# Nanobody variants against the ATP-dependent Clp protease adapter protein ClpS

The target is ClpS from Bordetella bronchiseptica.

Target sequence: MSSTLDTQHDVVVEKQPARTAPPPMYQVVLLNDDYTPMEFVVKVLQKFFGKNSEDATRIMLQVHHEGRAVCGVYPRDLAATRIAQVSQYARARQHPLQCIMEPA

Starting nanobody (VHH), numbered sequentially along the chain: QVQLVESGGGLVQAGGSLRLSCAASGFTVSDYPTAWFRRAPGKEREFVAAITPGGRNTFYTDSVKGRFTISRDHAKNTVSLQMNSLRPEDTAVYYCATIDFEELKIYWGQGTRVTVSA

The predicted pose of the binder on its target:
């Protein structure tokens, strides 16, 4: 199949070298639900987001109080990876915990 | 100004009970989450129990479930931790904490020492 021709902004010329622009950043957000135990949320924050016990508990309580809280800010691929890891971990333990990403 | 003062710690034999109290001033305990943390010698502070605003939900770390009960008394503006069936591994300084979501800050009490002897 023939290649796409592009003028001065050809994909070949602009193979998106990371050195020219920082990647877009995304917030990873946990959402409140009535079923996921708090100690599980704290464990998730420690295991996947590197939070110590104090910050993990603060974020968990923020989720309960405000319905959501930011757990970290990452480039898109890393944010997606963290979300997948959290979702797989939660579902393996039969918790409905929801984790999403939003532009930062 | 937000202040939290813990009391009720002491020395108790394994299998015994203690009731910790956290007296709050500068805020109403039913308006904010309150948590208990503990720090054993040489260890990081770890979560023990929490109660949400309105008191609808309580949470416990796995090692204390069924033995510890968090509760609050609105009239006295206090949060309590009833600790039953105590074990030597429960030995720690216990801290009361609350979160100010407007300032994104945790307010800590000074702690009360609990020692559980074998």
């Amino acid at each position: 199949m023939s290649s796409t021709l592009d003028t001065q902004h050809d994909v070949v010329v602009e193979k998106q070298p990371a050195r020219t622009a920082p990647p877009p950043m995304y917030q990873v957000v946990l959402l409140n639900d009535d079923y996921t135990p708090m100690e599980f949320v704290v464990k998730v924050l420690q295991k996947f987001f590197g939070k110590n016990s104090e910050d993990a508990t603060r974020i968990m309580l923020q989720v309960h109080h405000e319905g959501r809280a930011v757990c970290g800010v990452y480039p898109r691929d890393l944010a997606a990876t963290r979300i997948a890891q959290v979702s797989q971990y939660a579902r393996a333990r039969q918790h409905p915990l929801q984790c999403i990403m939003e532009p930062a | 100004q937000v202040q939290l003062v813990e009391s009720g710690g002491g020395l108790v034999q394994a299998g015994g009970s203690l009731r910790l109290s956290c007296a709050a001033s500068g805020f109403t305990v039913s308006d904010y989450p309150t948590a208990w943390f503990r720090r054993a010698p040489g260890k990081e502070r770890e979560f023990v129990a929490a109660i949400t605003p309105g008191g609808r939900n309580t949470f416990y770390t796995d090692s204390v479930k069924g033995r510890f009960t968090i509760s609050r008394d609105h009239a006295k503006n206090t949060v309590s931790l009833q600790m039953n069936s105590l074990r030597p591994e429960d030995t720690a300084v216990y801290y009361c904490a609350t979160i100010d979501f407007e300032e994104l800050k945790i307010y800590w009490g000074q702690g009360t020492r609990v020692t559980v002897s074998a």

All structures described here, and all gains, losses and neutral effects, are computed rather than measured.

## Round 1: I99S

I99S, compared with the starting design, is predicted to reduce affinity for the target. The change replaces a hydrophobic CDR3 side chain with a small polar one. Neither design has a reliable placement on ClpS, so contacts cannot explain the difference. The starting design remains the parent, the best design so far.

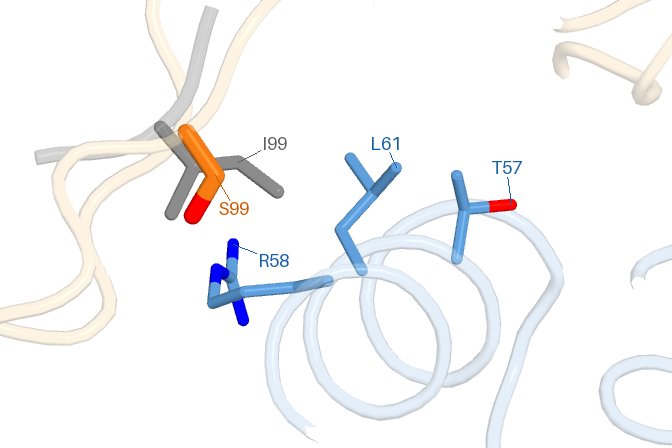
I99S beside target T57, R58 and L61, with the old side chain in gray, the new one in orange and target residues in blue. Only one of the repeated predictions is pictured each time, with dashes for its possible hydrogen bonds; a bond that most other predictions lack is treated as absent in the text.

## Round 2: P33Y

The P33Y change in CDR1 seems to help predicted binding. The nanobody now adopts a well-defined pose, with Y33 resting against target L61 and H65. A broad aromatic ring plausibly covers this leucine and histidine pair in a way that compact proline cannot. P33Y is carried forward.

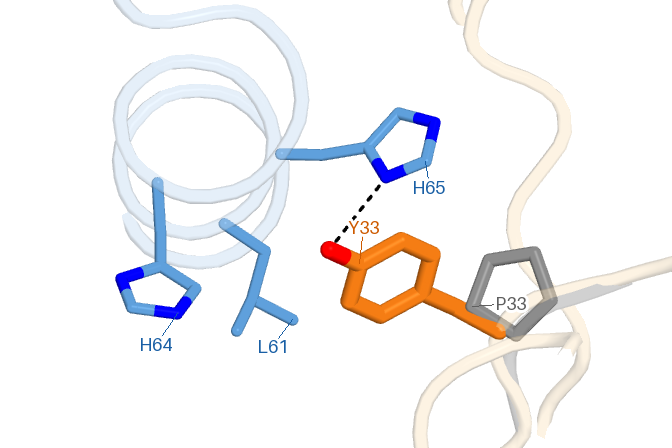
P33Y with target L61, H64 and H65, the old binder superposed on the new pose.

## Round 3: L104P

For the L104P variant, the predicted verdict is a greatly improved binder. Leucine and proline at this CDR3 position both lie against target R58, so the contacts do not account for the gain. The parent now carries P33Y/L104P.

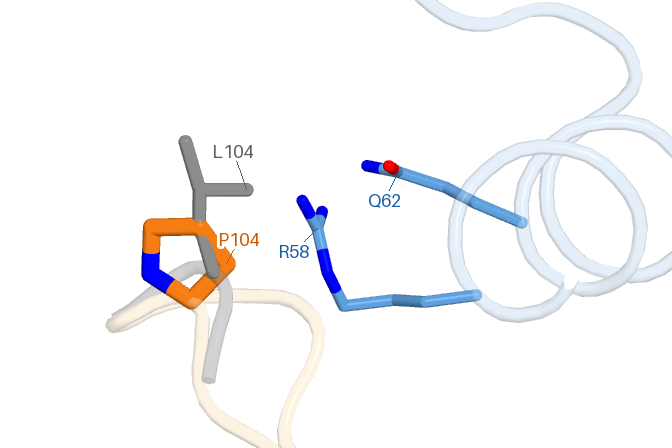
L104P beside target R58 and Q62.

## Round 4: V29L/F101L

V29L/F101L, compared with the parent, is predicted to reduce affinity sharply. Position 29 in CDR1 makes no lasting contact in either form. In CDR3, L101 meets the same target residues as F101: R58, L61, Q62 and H65.

Elsewhere, binder Y33 loses its packing and hydrogen bond with target H65, and binder R45 loses its salt bridge to target E54. New contacts from binder F37, F47 and I99 apparently do not compensate. This round cannot separate the two changes, and neither is kept.

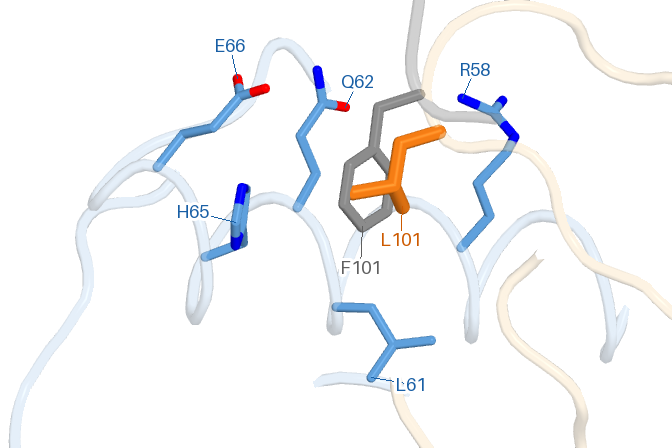
F101L with target R58, L61, Q62, H65 and E66.

## Round 5: Y33L

The Y33L change seems to hurt modelled binding badly. Tyrosine covers target L61 and H65 and hydrogen-bonds to the latter, whereas leucine only grazes L61. Binder A50 and F59 also lose contact with target L61, although binder F47 gains it. Hydrophobicity alone appears insufficient at position 33, and the parent keeps tyrosine.

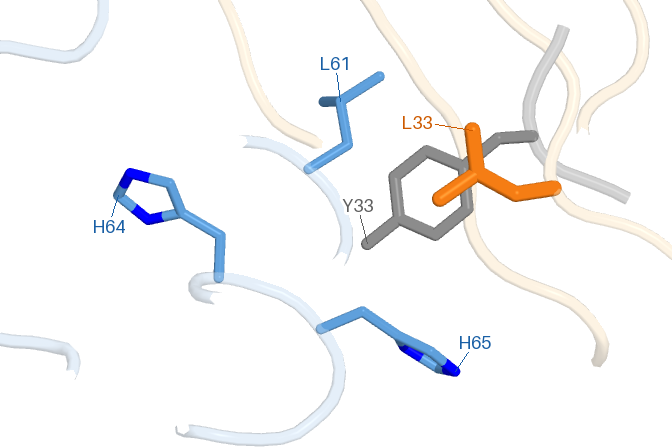
Y33L beside target L61, H64 and H65.

## Round 6: F59E/P104D

The computed verdict on F59E/P104D is a severely impaired binder, and its pose differs from the parent's. In CDR2, F59 lies against target M38, L61 and H64. E59 instead sits by target E54, forming a salt bridge with R58 close to the like charge of D55. Binder residue 104 leaves target R58 for P37 and M38, hydrogen-bonding to the M38 backbone.

A carboxylate probably suits the largely nonpolar site of F59 poorly, but either change could drive the rearrangement. Both are dropped.

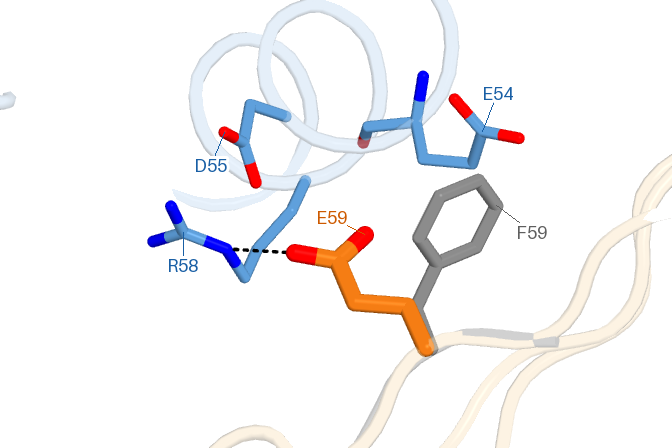
F59E with target E54, D55 and R58, the old binder superposed on the new pose.

## Round 7: F101L

F101L alone is predicted to lower affinity far below that of the parent. Leucine retains target L61, Q62 and H65 but no longer reaches R58. The hydrogen bond from binder Y33 also moves from target H65 to the L61 backbone.

This change is thus sufficient for a large loss without V29L. Because L101 does reach target R58 in round 4, that contact cannot be the whole explanation. More likely, the phenyl ring fits this helical surface in a way that also supports neighbouring contacts. F101 stays.

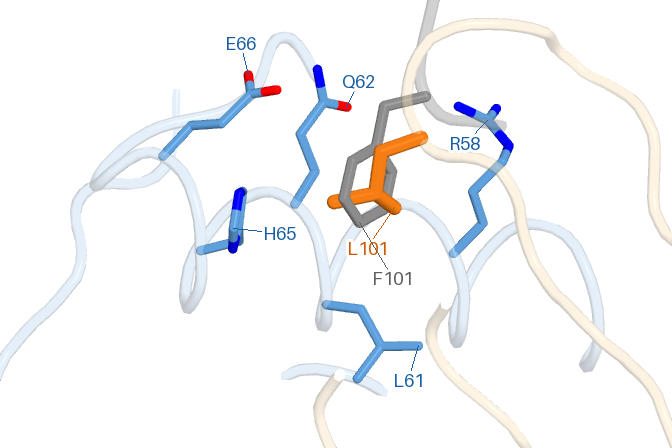
F101L beside target R58, L61, Q62, H65 and E66.

## Round 8: Y33S

The Y33S change seems to do substantial harm to predicted binding. Serine keeps a hydroxyl group but only brushes target L61 and loses H65. Hydrogen bonds shift elsewhere, with binder N57 gaining one to target H64 and binder T61 losing one to target E39. The side chain is presumably too short to stand in for the ring, and the parent is unchanged.

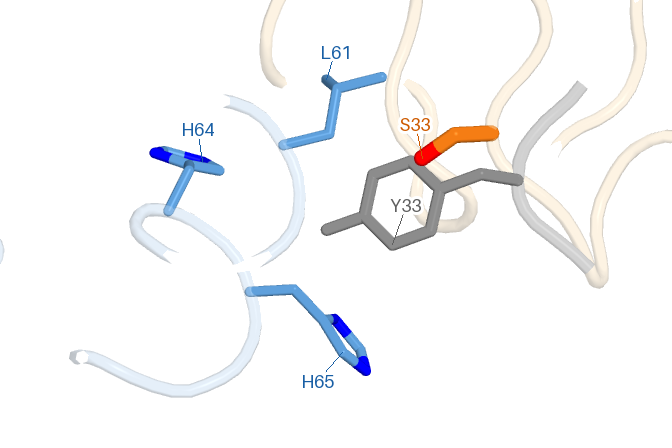
Y33S with target L61, H64 and H65.

## Round 9: T34N/T52S

For T34N/T52S, the modelled verdict is an improved binder. Neither position 34 in CDR1 nor position 52 in CDR2 holds a persistent target contact before or after, but binder P53 now settles against target H65. The benefit may be indirect, through a small adjustment of the loops, and cannot be assigned to either change alone. Both join the parent.

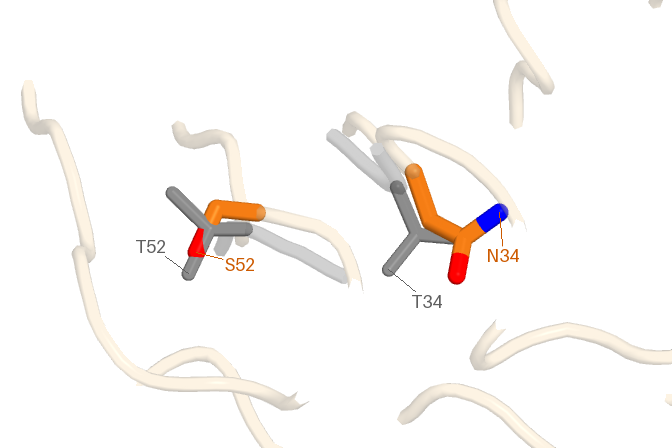
T34N/T52S, with no target residue near enough to be drawn.

## Round 10: P104E

P104E, compared with the new parent, is predicted to preserve affinity. Glutamate lies against target R58 as proline does, with no salt bridge evident despite the opposite charges. Proline is therefore not uniquely suitable here, and the gain in round 3 may owe something to the removal of leucine. The parent retains P104.

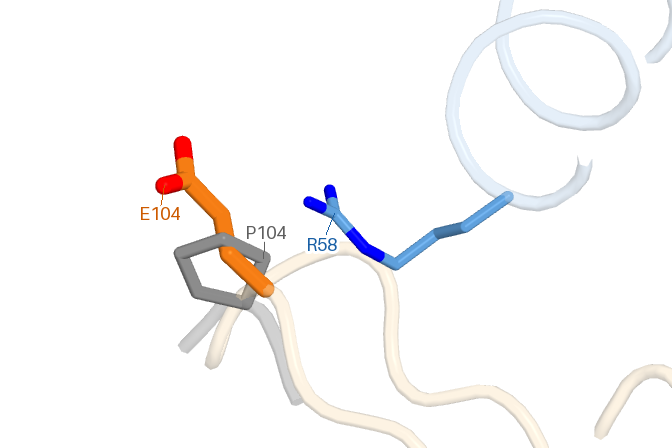
P104E beside target R58.

## Round 11: Y33P

The Y33P change, a return to the starting residue, seems to hurt computed binding severely. Proline maintains none of the tyrosine's contacts with target L61 and H65, and binder F101 loses target R58. The changes acquired since round 2 evidently do not make the ring dispensable, so Y33 stays.

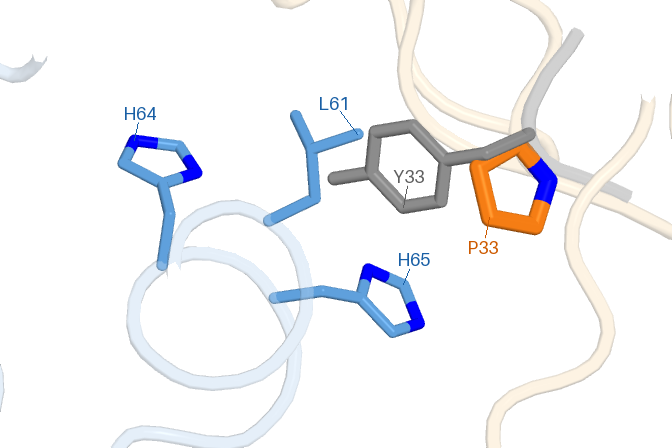
Y33P with target L61, H64 and H65.

## Round 12: F101L/P104E

The predicted verdict on F101L/P104E is an impaired binder. E104 keeps its contact with target R58, while L101 loses it. Binder F47, A50 and P53 also part from target M38, L61 and H65, respectively. Since P104E alone is neutral and F101L alone is harmful on the previous parent, the leucine is the likely cause. The pair is not kept.

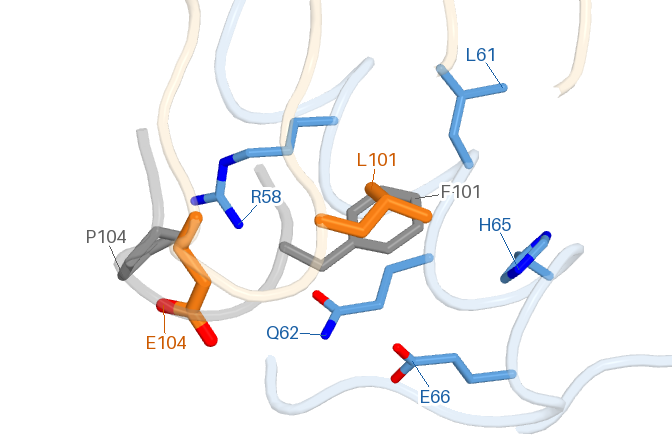
F101L/P104E with target R58, L61, Q62, H65 and E66.

## Round 13: F59S/D100Y

F59S/D100Y is predicted to reduce affinity greatly relative to the parent. S59 hydrogen-bonds to target H64 but gives up the ring's packing against M38, L61 and H64. Position 100 in CDR3 only skims target R58 as either aspartate or tyrosine. Binder Y33 loses target L61 and its hydrogen bond to H65, while framework R39 and E44 gain polar contacts.

Loss of the F59 ring is a plausible cause, consistent with round 6, but neither round isolates it. The parent stands.

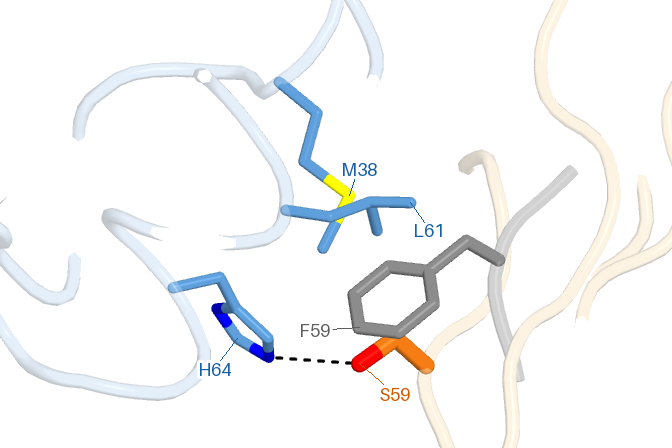
F59S beside target M38, L61 and H64.

## Round 14: N57Q

The N57Q change in CDR2 seems to do essentially nothing to predicted binding. Asparagine hardly reaches target H64, whereas the longer glutamine both rests on it and hydrogen-bonds to it. Meanwhile, binder D62 loses its packing against target E39. These effects may cancel, or each may simply be worth little. N57 is retained.

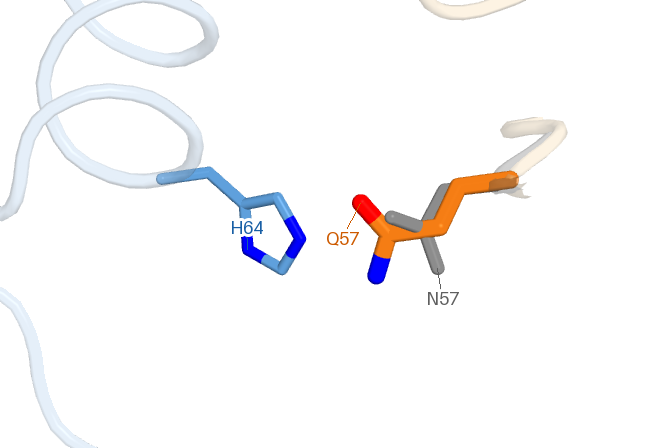
N57Q beside target H64.

## Round 15: Y33F

For Y33F, the computed verdict is an equivalent binder. Phenylalanine still covers target L61 and H65 but lacks the hydroxyl that bonds to H65. Together with the leucine, serine and proline results, this suggests that the aromatic ring supplies most of the benefit and the hydrogen bond little. The parent keeps Y33.

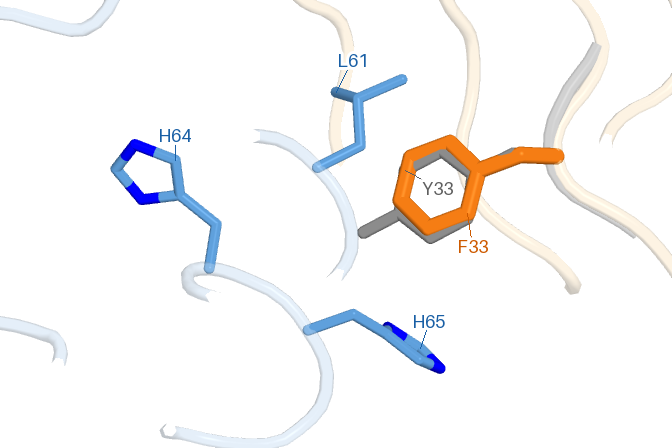
Y33F with target L61, H64 and H65.

## Round 16: N57I/P104E

N57I/P104E, compared with the parent, is expected to leave affinity about the same. I57 makes fuller contact with target H64 than asparagine does, and E104 again lies against target R58. Both positions appear to tolerate quite different chemistries, and closer contact with H64 again brings no net advantage. Neither change is adopted.

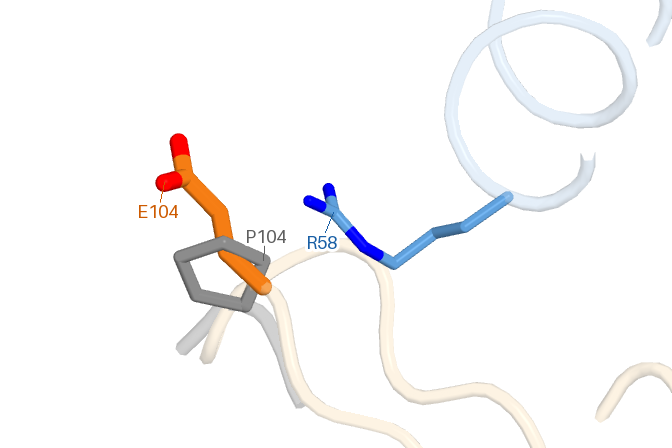
P104E with target R58.

## Round 17: Y33S

The Y33S change, now on the parent carrying T34N/T52S, again seems to hurt modelled binding greatly. Serine loses target L61 and makes only glancing contact with H65. Binder S52 and F59 come to rest on target H65, while binder D62 separates from target E39. Contact with H65 from other residues apparently cannot replace the ring at position 33, and the change is discarded.

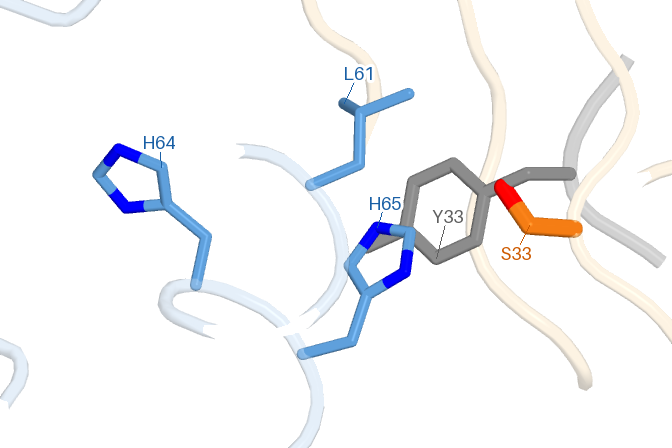
Y33S beside target L61, H64 and H65.

## Round 18: Y33I/K105Y

The predicted verdict on Y33I/K105Y is a much weaker binder. I33 still meets target L61 and H65, without the hydrogen bond, and Y105 in CDR3 engages target R58 more fully than lysine does. Binder F47, D62 and F101 lose packing against target M38, E39 and R58, respectively.

The result fits a need for a flat ring at position 33, but K105Y is not tested alone and may contribute. Neither change is kept.

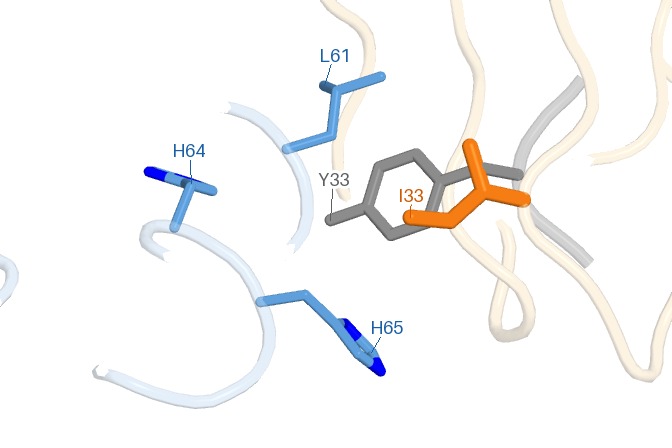
Y33I with target L61, H64 and H65.

## Final design: P33Y/T34N/T52S/L104P

The best design overall is the parent established in round 9, which has a confidently modelled interface and is predicted to bind far better than the start.

Final sequence: QVQLVESGGGLVQAGGSLRLSCAASGFTVSDYYNAWFRRAPGKEREFVAAISPGGRNTFYTDSVKGRFTISRDHAKNTVSLQMNSLRPEDTAVYYCATIDFEEPKIYWGQGTRVTVSA

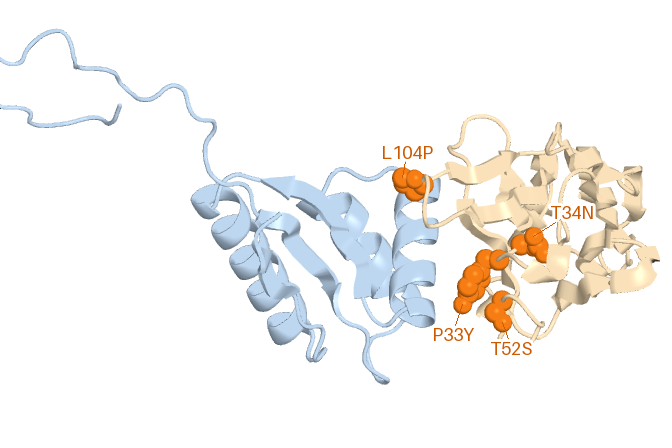
The whole final complex, with the target in pale blue, the binder in pale orange and side chains that differ from the start as orange spheres.

## What ClpS wants from a binder

The predictions favor aromatic side chains around the helical patch formed by target L61, H64 and H65. Binder position 33 does best with tyrosine or phenylalanine over L61 and H65. Position 101 prefers phenylalanine to leucine along target R58, L61, Q62 and H65. F59, spanning target M38, L61 and H64, also appears worth keeping, although that evidence comes only from paired changes.

The framework and remaining loop residues extend this core. Binder F37, I106 and W108 contact target E54, which also forms a salt bridge with binder R45. Binder F47 covers target M38 and T57, A50 meets target L61, and I99 meets target R58. Of these supporting positions only 99 is varied, with serine faring worse in the starting design.

The predictions also favor N34 and S52 as a pair, and proline or glutamate at 104 rather than leucine. Position 57 accepts asparagine, glutamine or isoleucine. They disfavor exchanging the central aromatic rings for small, aliphatic or charged side chains, even when new hydrogen bonds or salt bridges appear in return.